User: The target is the antirestriction protein of Pseudoduganella ginsengisoli.

Target sequence: MICRPGVVPRSLLPEIPMSNENRPITAAVIPEESRLEALPQAFGLAGLWVESMTYGFMRNIDPTYTGGYWDFFNLSNNGFYMAIQNGKPQRISTPNGYEAQVSADAAGIIASLYALGNLANRTEKDLFIEKYHQLMDYARTHPERGEILAAVD

Starting minibinder: MSLKDQLEFMDELISIVEKYEDKKDFIVEIVHRRLQLLKAWIEKGLYSEREVLEFLVELLEDARENTDDEEIIEMIDRIIELVEERLEEI

Expert: All structures and binding outcomes here are computed predictions, not assay measurements.

User: Binder Phe55 rests on target Leu45, Ala46, Leu48 and Trp49. Binder Asp62 meets Trp49, which Glu58 only grazes. What do p.Phe55Tyr, p.Glu58Leu and p.Asp62Asn together do to the modelled complex's strength?

Expert: They weaken it greatly, leaving no reliable pose. Tyrosine's hydroxyl may suit that greasy patch poorly, but no edit is isolated. The starting design remains the baseline.

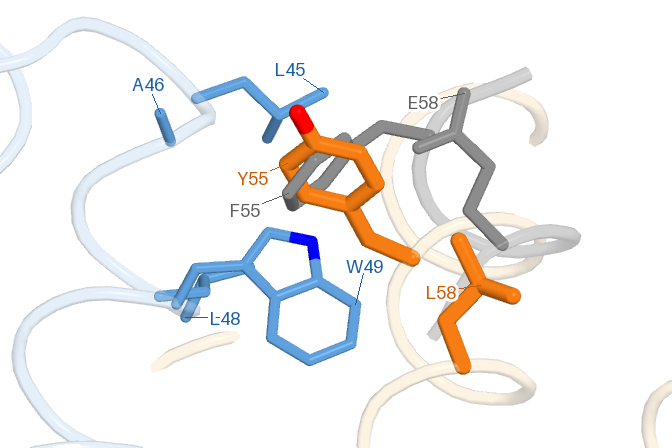
The p.Phe55Tyr and p.Glu58Leu edits by target Leu45, Ala46, Leu48 and Trp49, with old side chains gray, new ones orange and target residues blue. Each close-up shows one of several predicted models, with close polar atoms joined by dashes; only those that persist from model to model count as bonds in the text.

User: Binder loop residue Tyr47 lies against target Gly44 and Leu45, hydrogen-bonding to the latter's backbone. Would p.Tyr47Asn hurt the predicted grip?

Expert: Yes, severely. No dependable placement emerges, perhaps because asparagine cannot replace the ring's reach and packing.

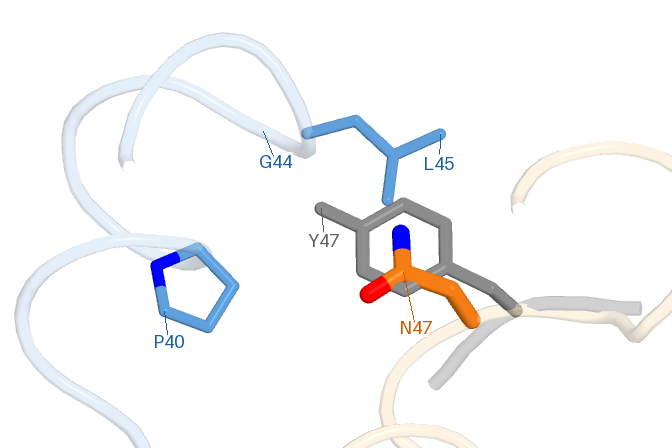
The p.Tyr47Asn edit near target Pro40, Gly44 and Leu45.

User: In binder helix 2, Leu37 brushes target Leu36 and Leu48, Leu38 contacts Leu48, and Lys44 touches Leu36 and pairs with Glu37. Do p.Leu37Val, p.Leu38Gln and p.Lys44Tyr favour predicted binding?

Expert: They strongly disfavour it, and the pose becomes uncertain. Reduced hydrophobic cover for target Leu48 could contribute.

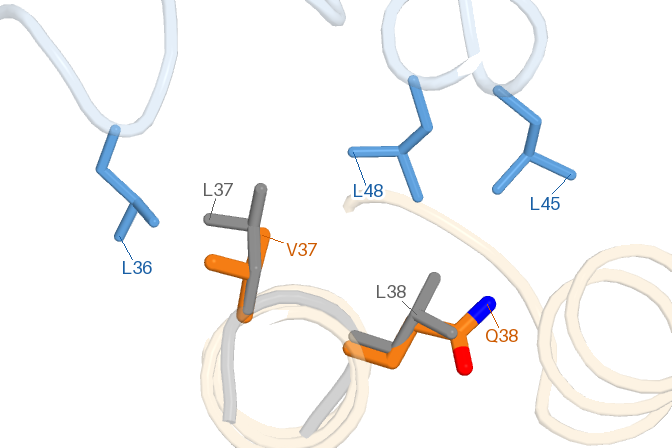
The p.Leu37Val and p.Leu38Gln edits, overlaid on the earlier pose, with target Leu36, Leu45 and Leu48.

User: Suppose p.Asp62Glu comes alone, where binder helix 3 leans on target Trp49. What happens?

Expert: Predicted binding improves, and this mutant becomes the baseline. Glu62 hydrogen-bonds to Trp49; its extra methylene probably brings the carboxylate within reach of the indole NH.

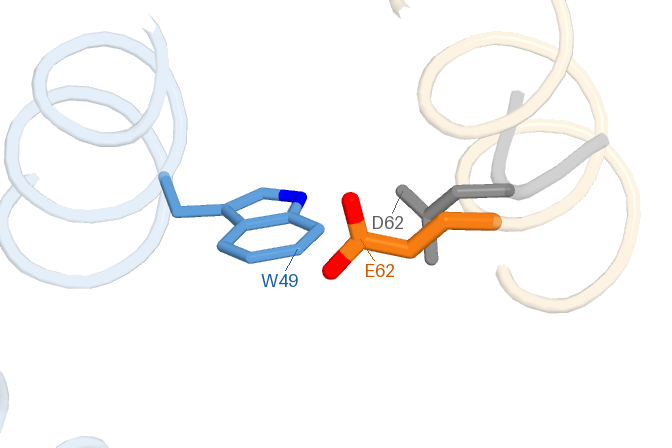
The p.Asp62Glu edit beside target Trp49.

User: Binder Arg34 touches target Leu48 and hydrogen-bonds to Ser52, Leu46 contacts Pro40, and Phe55 covers Leu45, Leu48 and Trp49. Is a mutant with p.Arg34Gln, p.Leu46Phe and p.Phe55Val predicted to bind worse?

Expert: No, far better, so all three join Glu62 in the baseline. Gln34 keeps target Leu48 but loses the hydrogen bond, Phe46 lies on Leu36 and Glu37, and Val55 retains Leu45 and Trp49. Binder Ile30 gains target Tyr55 and Glu62 forms a salt bridge with Arg122, while Lys44 loses its bridge to Glu37. The helices may settle more snugly, though no single edit can be credited.

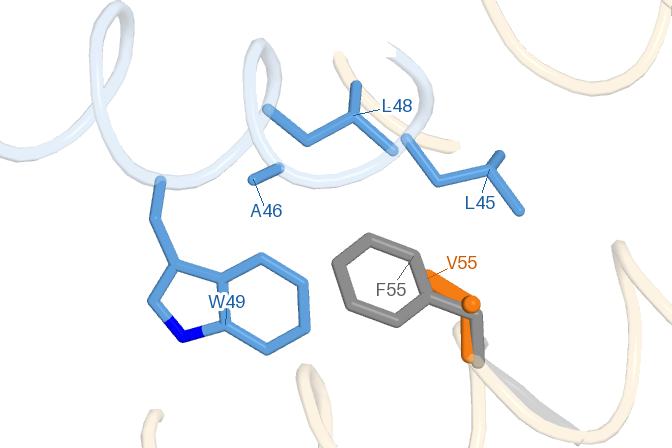
The p.Phe55Val edit with target Leu45, Ala46, Leu48 and Trp49.

User: Binder Arg33 pairs with target Glu51, close to the like-charged Arg35. Trp41 spans target Leu36, Leu39, Pro40, Leu45 and Leu48, hydrogen-bonding to Leu36's backbone, and Val55 meets Leu45 and Trp49. Do p.Arg33Asn, p.Trp41Leu and p.Val55Phe make the modelled binder stick better?

Expert: No, much worse, with no trustworthy pose. Leucine lacks tryptophan's breadth and hydrogen-bond donor, a plausible cause, but the other edits may matter too.

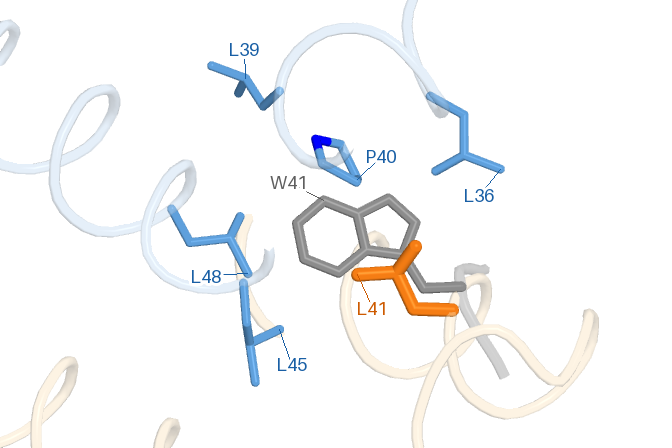
The p.Trp41Leu edit amid target Leu36, Leu39, Pro40, Leu45 and Leu48.

User: Binder Phe26 sits on target Tyr55, Gly56 and Arg59, Arg33 pairs with Glu51, and Ala40 touches Leu36. What do p.Phe26Met, p.Arg33Leu and p.Ala40Arg do to predicted affinity?

Expert: They cut it sharply, and the binder finds no clear position. Losing a flat ring, losing a salt bridge or crowding target Leu36 could each contribute.

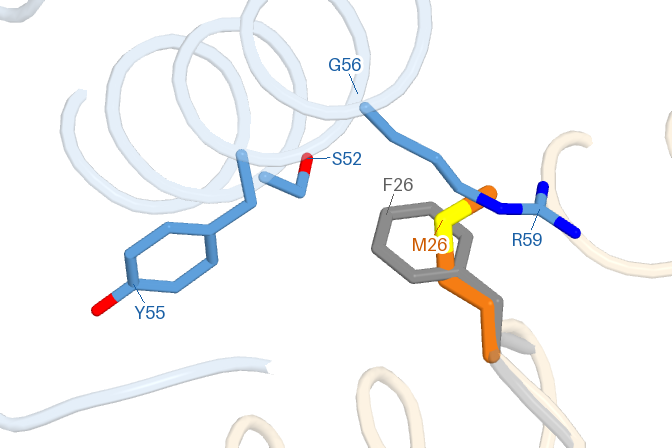
The p.Phe26Met edit, overlaid on the earlier pose, with target Ser52, Tyr55, Gly56 and Arg59.

User: Binder Glu62 hydrogen-bonds to target Trp49 and pairs with Arg122. Would p.Glu62Phe loosen the predicted hold?

Expert: Yes, considerably. The ring lies against target Trp49, Met53 and Arg122 but makes neither polar link. Binder Gln34 trades target Leu48 for a hydrogen bond to Ser52, while Ile30 loses Ser52 and Val55 loses Trp49. Packing apparently cannot replace the carboxylate.

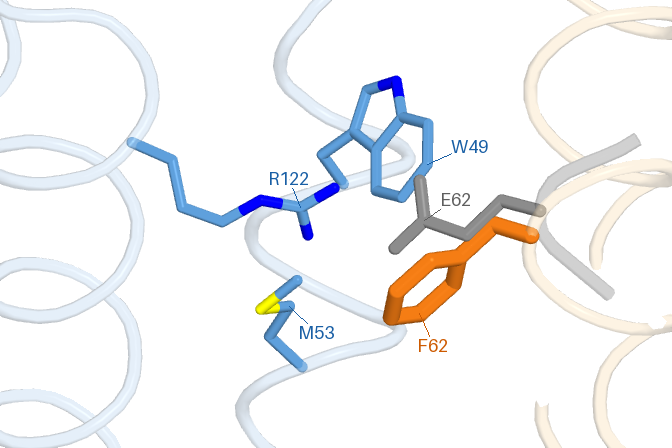
The p.Glu62Phe edit with target Trp49, Met53 and Arg122.

User: Binder Leu37 rests on target Leu48. Does p.Leu37Phe favour or disfavour binding?

Expert: It is predicted to disfavour it heavily, although Phe37 reaches target Leu36, Leu39, Leu48, Glu51 and Phe72. Binder Arg33 gains target Tyr55 but loses its Glu51 salt bridge, Ile30 leaves Ser52, and Gln34 leaves Leu48. The bulkier ring seems to displace its neighbours.

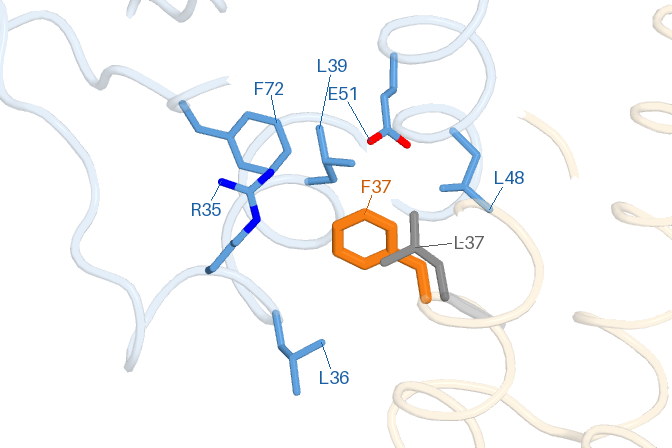
The p.Leu37Phe edit among target Arg35, Leu36, Leu39, Leu48, Glu51 and Phe72.

User: Binder Arg33 pairs with target Glu51, Ala40 meets Leu36, and Leu59 contacts Leu48 and Trp49. Suppose p.Arg33Met, p.Ala40Gly and p.Leu59Phe are introduced?

Expert: Predicted binding falls steeply. Met33 moves to target Tyr55 without a salt bridge, Gly40 scarcely reaches Leu36, and Phe59 adds Ser52. Binder Ile30 loses Ser52 and Trp41 loses Leu39. The missing charge may matter, as may glycine's tendency to loosen helices.

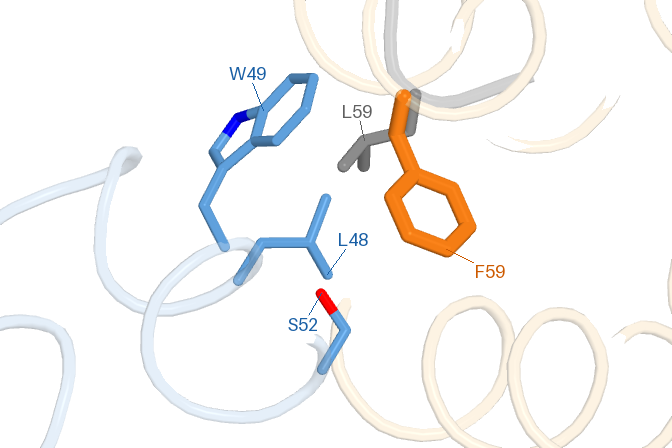
The p.Leu59Phe edit with target Leu48, Trp49 and Ser52.

User: Besides Arg33's bridge to target Glu51, binder Leu38 touches Leu48 and Lys44 touches Leu36. Is a mutant with p.Arg33Tyr, p.Leu38Tyr and p.Lys44Ile worse than the baseline?

Expert: Yes, its predicted binding is far worse, and its pose is unresolved. Tyrosine may crowd target Leu48, and the bridging charge is gone, but the causes cannot be separated.

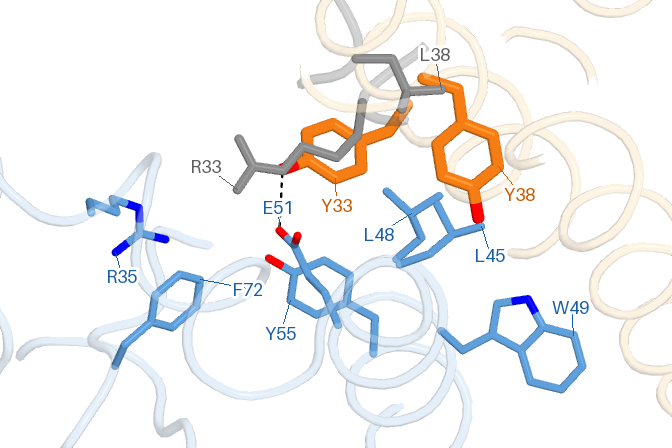
The p.Arg33Tyr and p.Leu38Tyr edits with target Arg35, Leu45, Leu48, Trp49, Glu51, Tyr55 and Phe72.

User: Binder Phe26 covers target Tyr55, Gly56 and Arg59; Tyr47 meets Pro40 and Leu45, with its backbone hydrogen bond; Leu59 meets Leu48 and Trp49. Do p.Phe26Val, p.Tyr47His and p.Leu59Val tighten the modelled complex?

Expert: No, they loosen it drastically, leaving no credible arrangement. Each side chain shrinks, probably sacrificing packing.

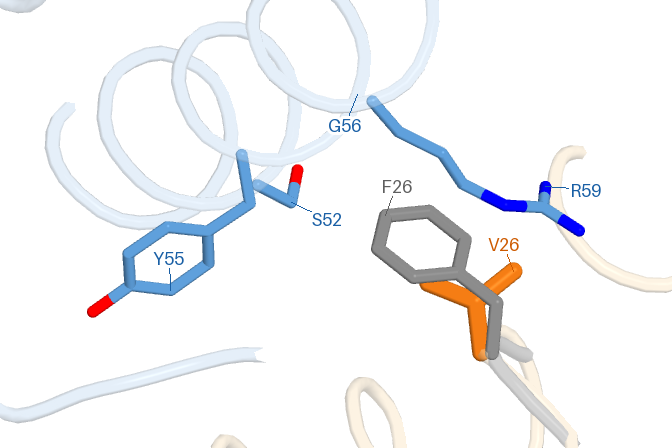
The p.Phe26Val edit, overlaid on the earlier pose, with target Ser52, Tyr55, Gly56 and Arg59.

User: What does p.Glu62Trp, replacing the partner of target Trp49 and Arg122, do to predicted binding?

Expert: It weakens it greatly. Trp62 contacts target Trp49 and Met53 without either polar link. Binder Phe26 gains target Tyr65 and Arg33 hydrogen-bonds to Tyr55, but Ile30 loses Ser52 and Leu37 loses Leu48. As with phenylalanine, a ring seems to disturb the fit.

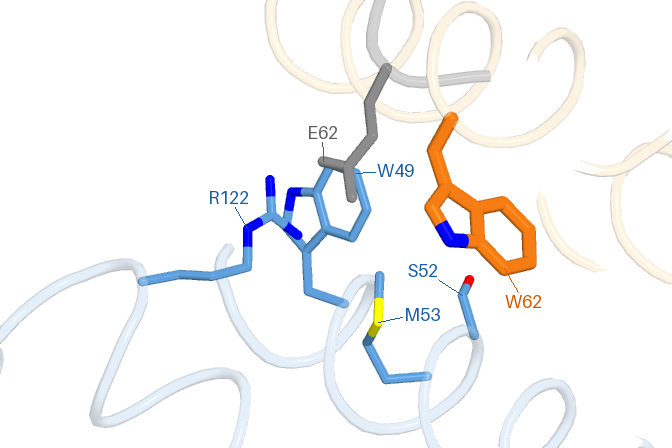
The p.Glu62Trp edit with target Trp49, Ser52, Met53 and Arg122.

User: Binder Tyr47, Val55 and Leu59 together cover target Pro40, Leu45, Leu48 and Trp49. Would p.Tyr47Glu, p.Val55Gly and p.Leu59Lys hurt the predicted grip?

Expert: Yes, badly. Glu47 keeps a hydrogen bond to target Leu45's backbone but loses the packing, Gly55 hardly reaches Leu45 or Trp49, and Lys59 keeps its predecessor's contacts while hydrogen-bonding to Ser52. Hydrogen bonds apparently cannot make up for lost hydrophobic cover.

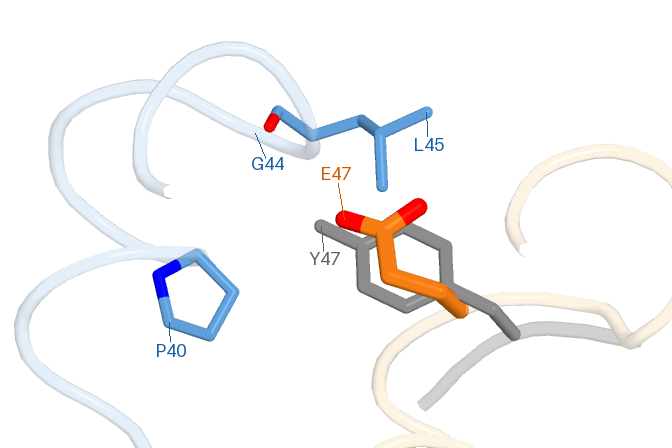
The p.Tyr47Glu edit near target Pro40, Gly44 and Leu45.

User: Binder Glu58 now leans on target Trp49. Does p.Glu58Val favour or disfavour predicted binding?

Expert: Neither, so the baseline stands. Val58 still touches Trp49, binder Glu62 adds packing there, and Trp41 loses target Leu39. The charge at 58 seems dispensable.

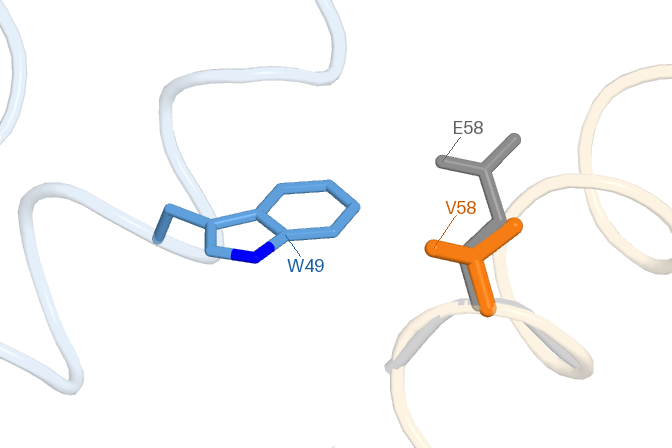
The p.Glu58Val edit beside target Trp49.

User: Which design is best overall, and what does this target want?

Expert: The best carries p.Arg34Gln, p.Leu46Phe, p.Phe55Val and p.Asp62Glu, with a confidently modelled interface and far better predicted binding than the start.

Final sequence: MSLKDQLEFMDELISIVEKYEDKKDFIVEIVHRQLQLLKAWIEKGFYSEREVLEVLVELLEEARENTDDEEIIEMIDRIIELVEERLEEI

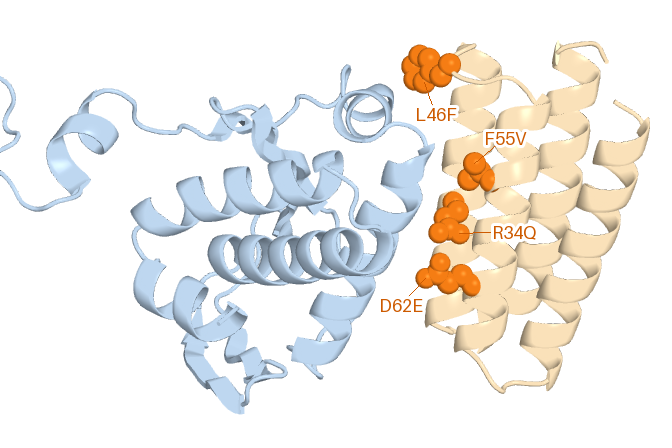
The final complex, with the target pale blue, the binder pale orange and side chains differing from the start as orange spheres.

The predictions favour hydrophobic cover for target Leu36, Pro40, Leu45, Leu48 and Trp49. The binder supplies it with aromatic Trp41, Phe46 and Tyr47 and aliphatic Leu37, Leu38, Val55 and Leu59, while Phe26 and Ile30 cover target Tyr55. They also favour glutamate at 62, reaching target Trp49 and Arg122, and possibly arginine at 33, facing Glu51. Position 58 accepts glutamate or valine.

Single edits support keeping Tyr47, Leu37 and Glu62; the other preferences rest on contacts and combined edits. The predictions argue against asparagine at 47, phenylalanine at 37 and aromatic rings at 62, even where a larger side chain touches more of the target.